Client: How does a nanobody grip a site that mixes exposed hydrophobic side chains with polar loop backbone and charged arginines? My target is a PemK/MazF family toxin from a Thorarchaeota archaeon.

Target: MKHIQVRIRDIVYFDLGETRGHETNKTRPCLVTAIPSEAPHGKGPAGMVVVLPLTSSQHNFWTEVRVRKKGKMKNDSFVLCHQIRALDSSRAERRIAEIGSREMKRVKQVLRIMLGI

Starting nanobody: QVQLQESGGGLVQAGGSLRLSCAASGRTDSINITGWFRQAPGKEREFVAAINWIADNTYDADSVKGRFAISRDNAKNTVYLQMNSLKPEDTAVYYCAAVRPGGKVDRPSNYDYWGQGTQVTVSS

Folding the sequences together gives this model.
Amino acid sequence: MKHIQVRIRDIVYFDLGETRGHETNKTRPCLVTAIPSEAPHGKGPAGMVVVLPLTSSQHNFWTEVRVRKKGKMKNDSFVLCHQIRALDSSRAERRIAEIGSREMKRVKQVLRIMLGI
Amino acid sequence: QVQLQESGGGLVQAGGSLRLSCAASGRTDSINITGWFRQAPGKEREFVAAINWIADNTYDADSVKGRFAISRDNAKNTVYLQMNSLKPEDTAVYYCAAVRPGGKVDRPSNYDYWGQGTQVTVSS
Repeated sequence: MKHIQVRIRDIVYFDLGETRGHETNKTRPCLVTAIPSEAPHGKGPAGMVVVLPLTSSQHNFWTEVRVRKKGKMKNDSFVLCHQIRALDSSRAERRIAEIGSREMKRVKQVLRIMLGI
Repeated sequence: QVQLQESGGGLVQAGGSLRLSCAASGRTDSINITGWFRQAPGKEREFVAAINWIADNTYDADSVKGRFAISRDNAKNTVYLQMNSLKPEDTAVYYCAAVRPGGKVDRPSNYDYWGQGTQVTVSS
């Protein structure tokens, strides 16, 4: 089984596997937010990543965080913090960018408020 | 429990600039989003711009993109709307609004606190 290596702060195309019945699969850019098996104080399950999907369209939700075009991104994009999800790491298809530490800090701040932690 | 005070409105010639201020008082530590809306006579209230205090992200309506800039001063609990290249169609009452958690920032119904409004009149 072929897997690409991903890191926290990477923007990676994932196969989201959202098919129900007659739906087609979608591959979308996502921000890798956590990798449970790499937790510094206790290893979580292997083969999992926690991601936030990106969109190029601003939908004006307060839980969107702008990230500037970089790497192989085509446009400035918005991280959709309210669409947090866990995926099997084998769904990663192509790494296209890495966001900056300031952008990641903003994402974490939104997640903290949204999740009540 | 949050009070909003707008200032900076007035009469200005087309092509001119104005800077609106929205000072917040009360329990301001609970405010995540501050926005500006405007309403011209006979029209519905229209989204202008908003700023997310947490994400430090700004949002602009297409009609003002490139001409208006929203910003903030955390020390003063104040949000500013810099309005440049003003046009007669920008004439309206401008309202400051705020909300703790919210859905879309461009919907007036998502805002809990509102200022009294300040008139901006752009003459040709």

Consultant: It needs both nonpolar contact and well-placed polar partners. Initially, CDR2 meets the target's helix at R106–I113 and strand at E64–R66, while CDR3 hydrogen-bonds to its Q58–W62 loop. Numbering is sequential along each chain, with no antibody scheme. All structures and binding effects here are computed, not measured.

Client: What do A55→N, G102→L and G103→I do to the nanobody?

Consultant: This mutant is predicted to bind far worse, with no reliable pose. A55 lay against the target's V65, and G103 made a backbone hydrogen bond to its W62. Larger residues may crowd these spots, though no single mutation can be blamed.

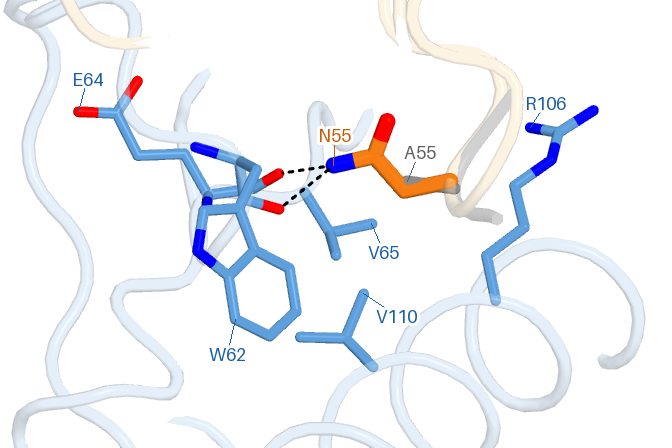
A55→N near the target's V65, with old side chains gray, new ones orange and target residues blue. These views use one predicted model apiece and draw its polar contacts as dashes; the text follows the consensus of the predictions, so the two can differ.

Client: And N57→V, Y59→D and V105→R?

Consultant: The calculation strongly disfavors them and finds no convincing arrangement. Y59 and V105 both covered the target's N60, and charged replacements probably suit that contact poorly.

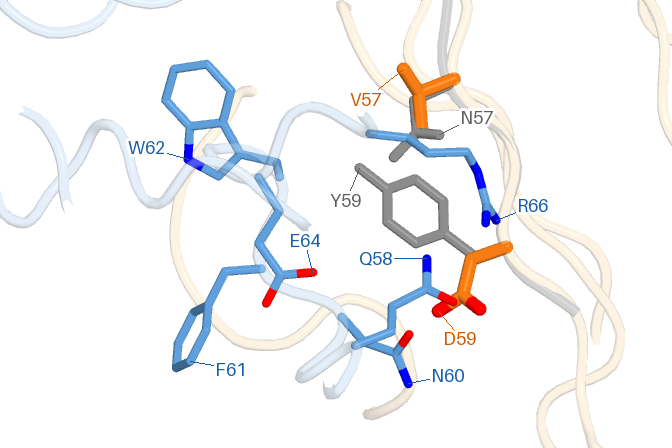
Y59→D and N57→V, overlaid on the earlier pose, near the target's Q58, N60 and R66.

Client: What about A55→M, Y59→H, G103→N and D106→E?

Consultant: The modelled interaction gets much weaker, and placement becomes uncertain. Y59, G103 and D106 all hydrogen-bonded to the target's loop, so even mild changes in reach might add up.

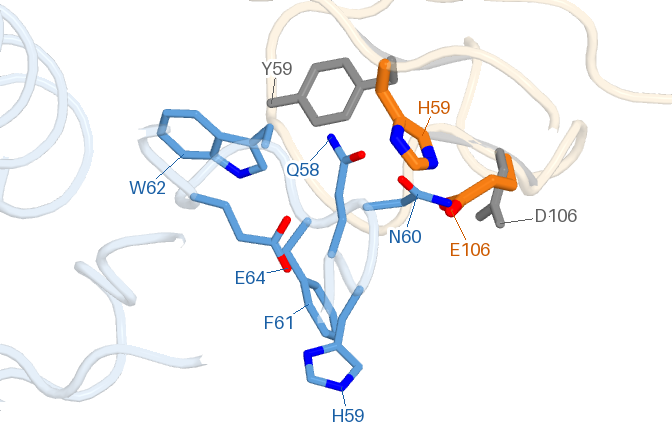
Y59→H and D106→E, overlaid on the earlier pose, beside the target's N60 and F61.

Client: Suppose we change only N57→M in CDR2.

Consultant: That mutant is predicted to bind better and becomes the best design so far. Asparagine merely grazed the target's Q58, E64 and R66, whereas methionine rests against Q58, R66 and F78. Its longer nonpolar chain apparently reaches unused surface.

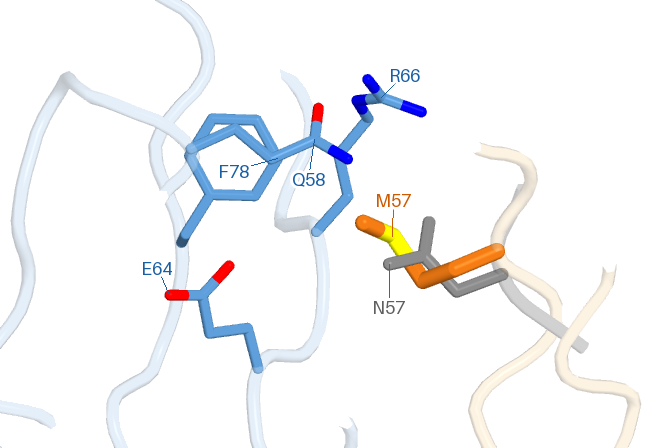
N57→M among the target's Q58, E64, R66 and F78.

Client: On top of that, I54→V, D56→E and K104→R?

Consultant: The calculation favors them, and all three carry forward. V54 retains contact with the target's Q109, V110 and I113, and E56 keeps the salt bridge to its R106. In CDR3, R104 adds a hydrogen bond to the target's H59 backbone, a plausible but unisolated source of the gain.

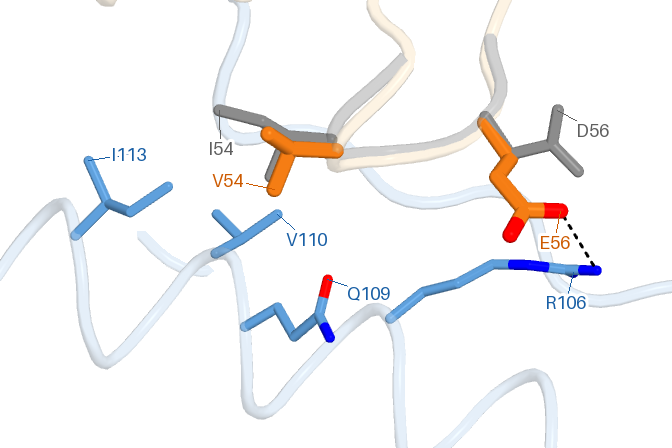
I54→V and D56→E against the target's R106, Q109, V110 and I113.

Client: How do I33→R, Y59→S and G102→W fare?

Consultant: They are predicted to be highly deleterious, leaving no trustworthy pose. I33 in CDR1 lay against the target's W62, which G102 brushed. Added charge and bulk may disturb that ring's surroundings, while serine cannot cover the target's N60 as tyrosine did.

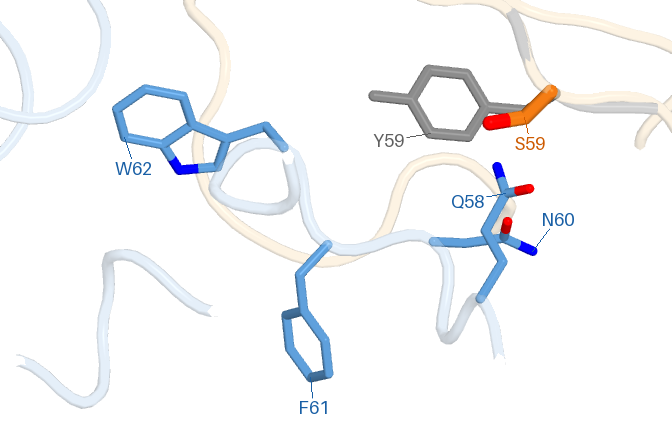
Y59→S, overlaid on the earlier pose, near the target's N60 and F61.

Client: And V54→L alone?

Consultant: It is predicted to bind more weakly, so valine stays. Leucine still meets the target's V110 and I113 and reaches W62, but trades packing against Q109 for a backbone hydrogen bond. Shape seems to matter here as well as hydrophobicity.

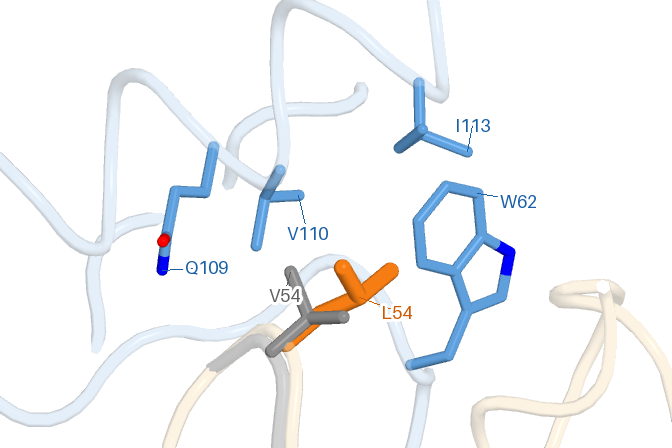
V54→L beside the target's W62, Q109, V110 and I113.

Client: What happens with N52→T, P101→R, G103→R and R104→T?

Consultant: Predicted binding is far worse, without a dependable pose. N52 and G103 hydrogen-bonded to the backbone of the target's W62, P101 touched its ring, and R104 bonded to its H59. The mutations probably disrupt that network.

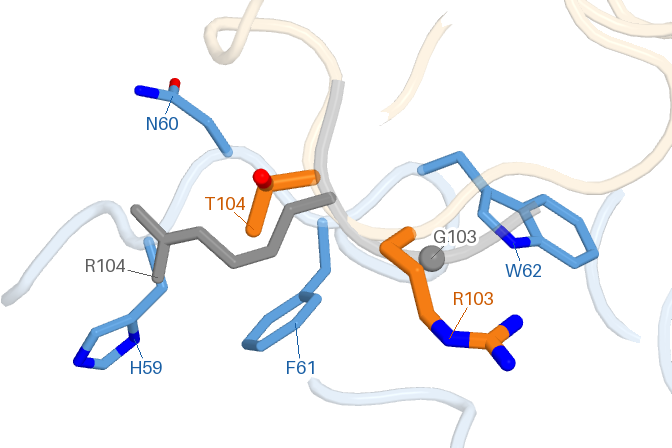
R104→T and G103→R along the target's H59–W62 loop.

Client: How about Y59→W, G102→M and D106→N?

Consultant: Together they are predicted to be neutral, so the best design so far stands. W59 covers more of the target and hydrogen-bonds to its E64, and new backbone bonds appear elsewhere. However, the bonds from binder positions 106 and 52 to the target's N60 and W62 disappear, as does V54's contact with the target's V110. Gains and losses seem to cancel.

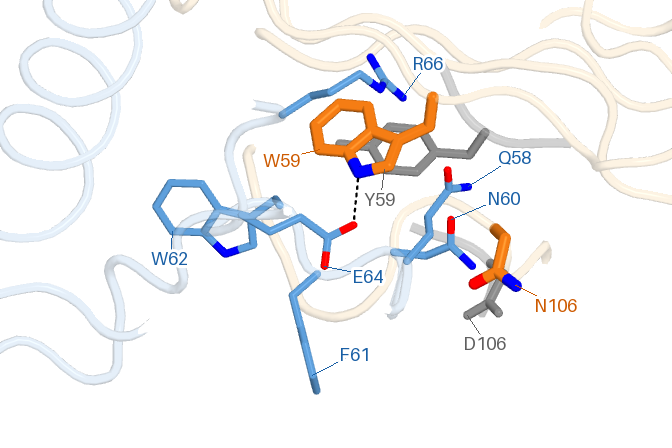
Y59→W and D106→N near the target's N60, W62 and E64.

Client: What of I33→T, E56→Q and D106→Y?

Consultant: This mutant is strongly disfavored by the calculation, and its position is unresolved. Glutamine cannot form the salt bridge with the target's R106, threonine offers its W62 less nonpolar surface, and tyrosine may crowd its N60. Any of these could contribute.

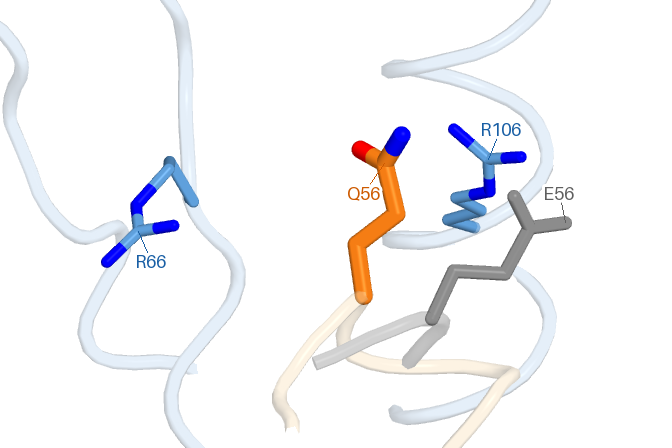
E56→Q near the target's R66 and R106.

Client: And just V105→S in CDR3?

Consultant: The modelled interaction gets far weaker. Serine keeps the backbone hydrogen bond to the target's N60 and even adds another, but loses valine's packing against N60 and W62. P101 also leaves the target's I113. Nonpolar contact appears to be worth more here than the extra bond.

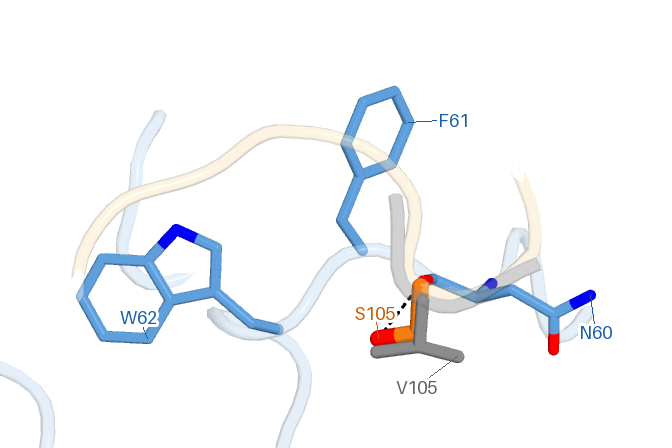
V105→S beside the target's N60, F61 and W62.

Client: What follows from V54→Y, Y59→Q, G103→A and D106→T?

Consultant: The mutant is predicted to bind much more weakly, with no settled pose. Tyrosine may be too large for valine's place on the target's helix, but the other three mutations alter contacts with its N60 and W62, obscuring the cause.

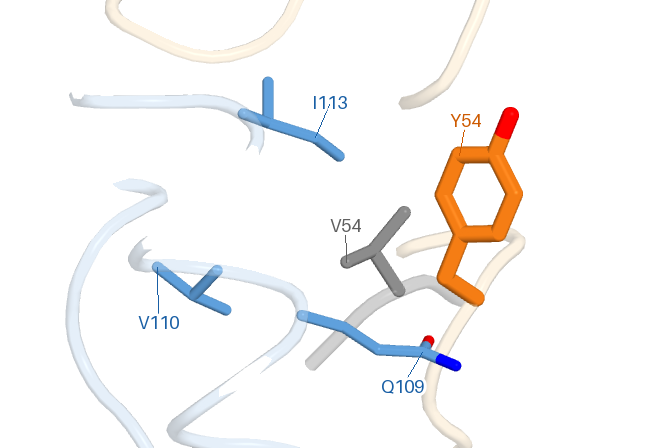
V54→Y, overlaid on the earlier pose, against the target's Q109, V110 and I113.

Client: Consider V54→I, A55→V and M57→N.

Consultant: They are heavily disfavored by the calculation, which yields no credible complex. Two restore starting residues, giving up methionine's contact with the target's F78. Since the start accommodated both, crowding by V55 near the target's V65 is a reasonable suspicion.

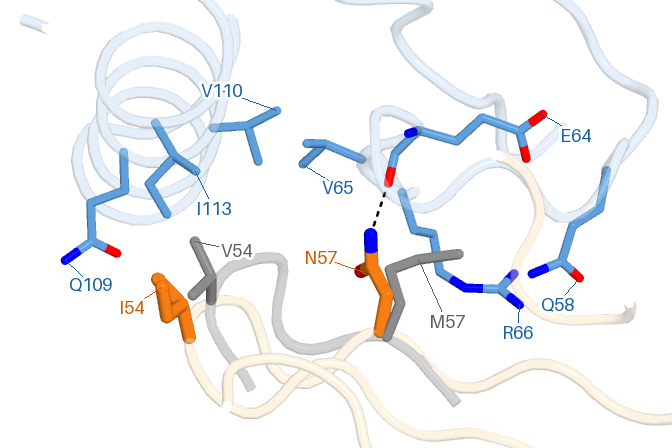
M57→N and V54→I near the target's R66 and V110.

Client: What about S30→I, P101→A, S109→E and N110→S?

Consultant: This mutant is predicted to bind more tightly and becomes the best design so far. A101 keeps proline's contact with the target's W62 but loses its I113. The other three positions have no steady contact before or after, so the contacts don't explain the gain.

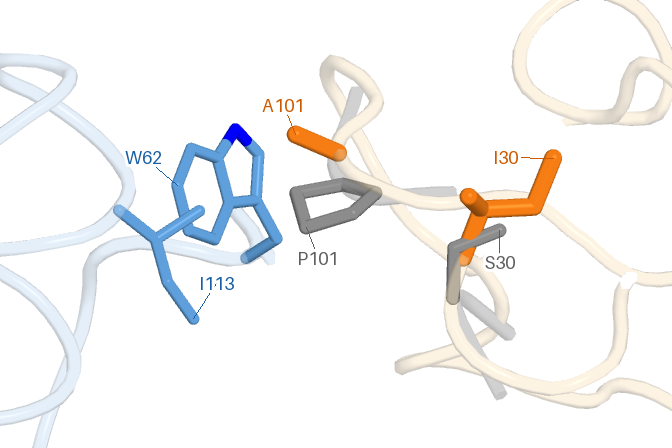
P101→A and S30→I, shown with the target's W62 and I113.

Client: And W53→F in CDR2?

Consultant: It is predicted to be beneficial, and we keep it. Neither ring steadily touches the target, but M57 now contacts the target's V65. The smaller ring may let CDR2 settle differently.

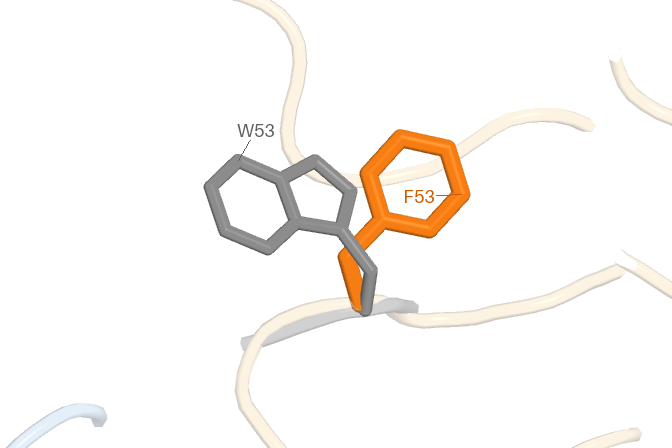
W53→F, with no target residue close enough to draw.

Client: How do A55→V, G102→S, R104→D and V105→Y compare?

Consultant: The mutant is predicted to bind far worse and cannot be placed reliably. Aspartate cannot mimic R104's bond to the target's H59 backbone, and tyrosine may overfill valine's spot beside its N60 and W62. Position 55 also grows again.

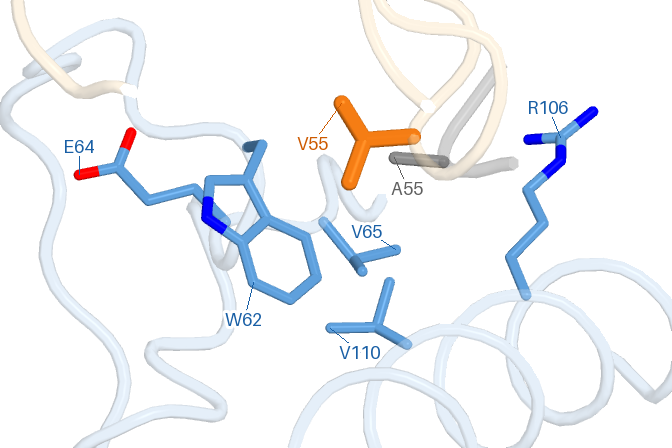
A55→V near the target's V65, R106 and V110.

Client: And I33→V, V54→I and E56→S?

Consultant: The modelled interaction gets weaker, so these are dropped. V33 only skims the target's W62, and S56 replaces the salt bridge to its R106 with a hydrogen bond. I54 keeps the same helix contacts, so the other two mutations are likelier causes.

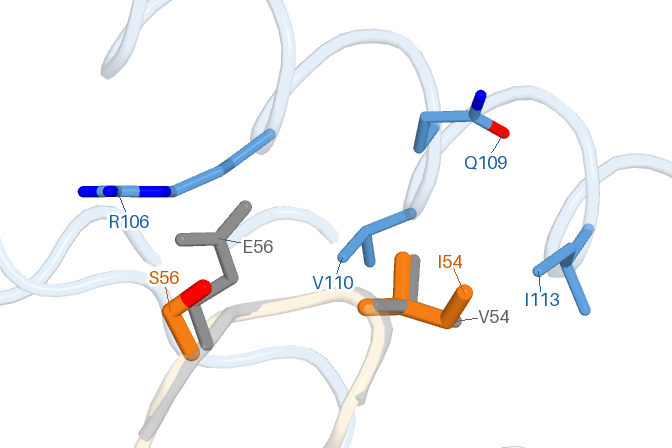
V54→I and E56→S against the target's R106, Q109, V110 and I113.

Client: Which design comes out best overall?

Consultant: The one combining S30→I, W53→F, I54→V, D56→E, N57→M, P101→A, K104→R, S109→E and N110→S. It is predicted to bind far better than the start, with a confidently modelled interface.

Final nanobody: QVQLQESGGGLVQAGGSLRLSCAASGRTDIINITGWFRQAPGKEREFVAAINFVAEMTYDADSVKGRFAISRDNAKNTVYLQMNSLKPEDTAVYYCAAVRAGGRVDRPESYDYWGQGTQVTVSS

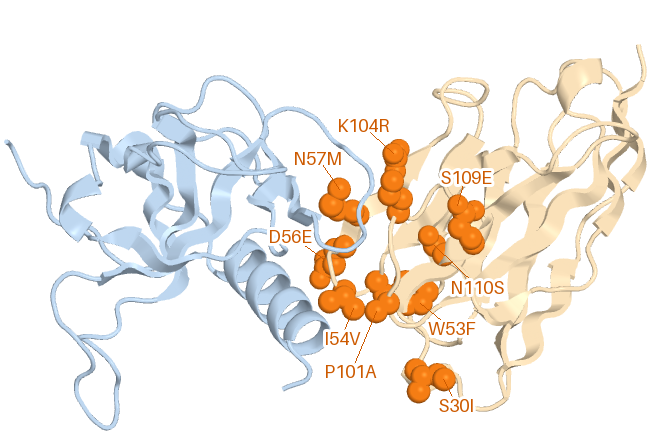
The final complex, with the target pale blue, the binder pale orange and side chains that differ from the start as orange spheres.

Client: So what does this target want from a binder?

Consultant: The predictions favor nonpolar contact around the target's W62, supplied by the binder's I33, A101 and V105. Hydrogen bonds from N52, G103, R104, V105 and D106 hold that same target loop, with an aromatic residue at binder position 59 covering the target's N60. CDR2 does best with compact V54 on the helix, acidic E56 facing the target's R106, long nonpolar M57 reaching its F78, and phenylalanine at binder position 53.

On the binder, the predictions argue against serine at 105 and leucine at 54. Enlarging A55 or G103, or removing the charge at 56, also looks risky, though those changes appear only in combinations.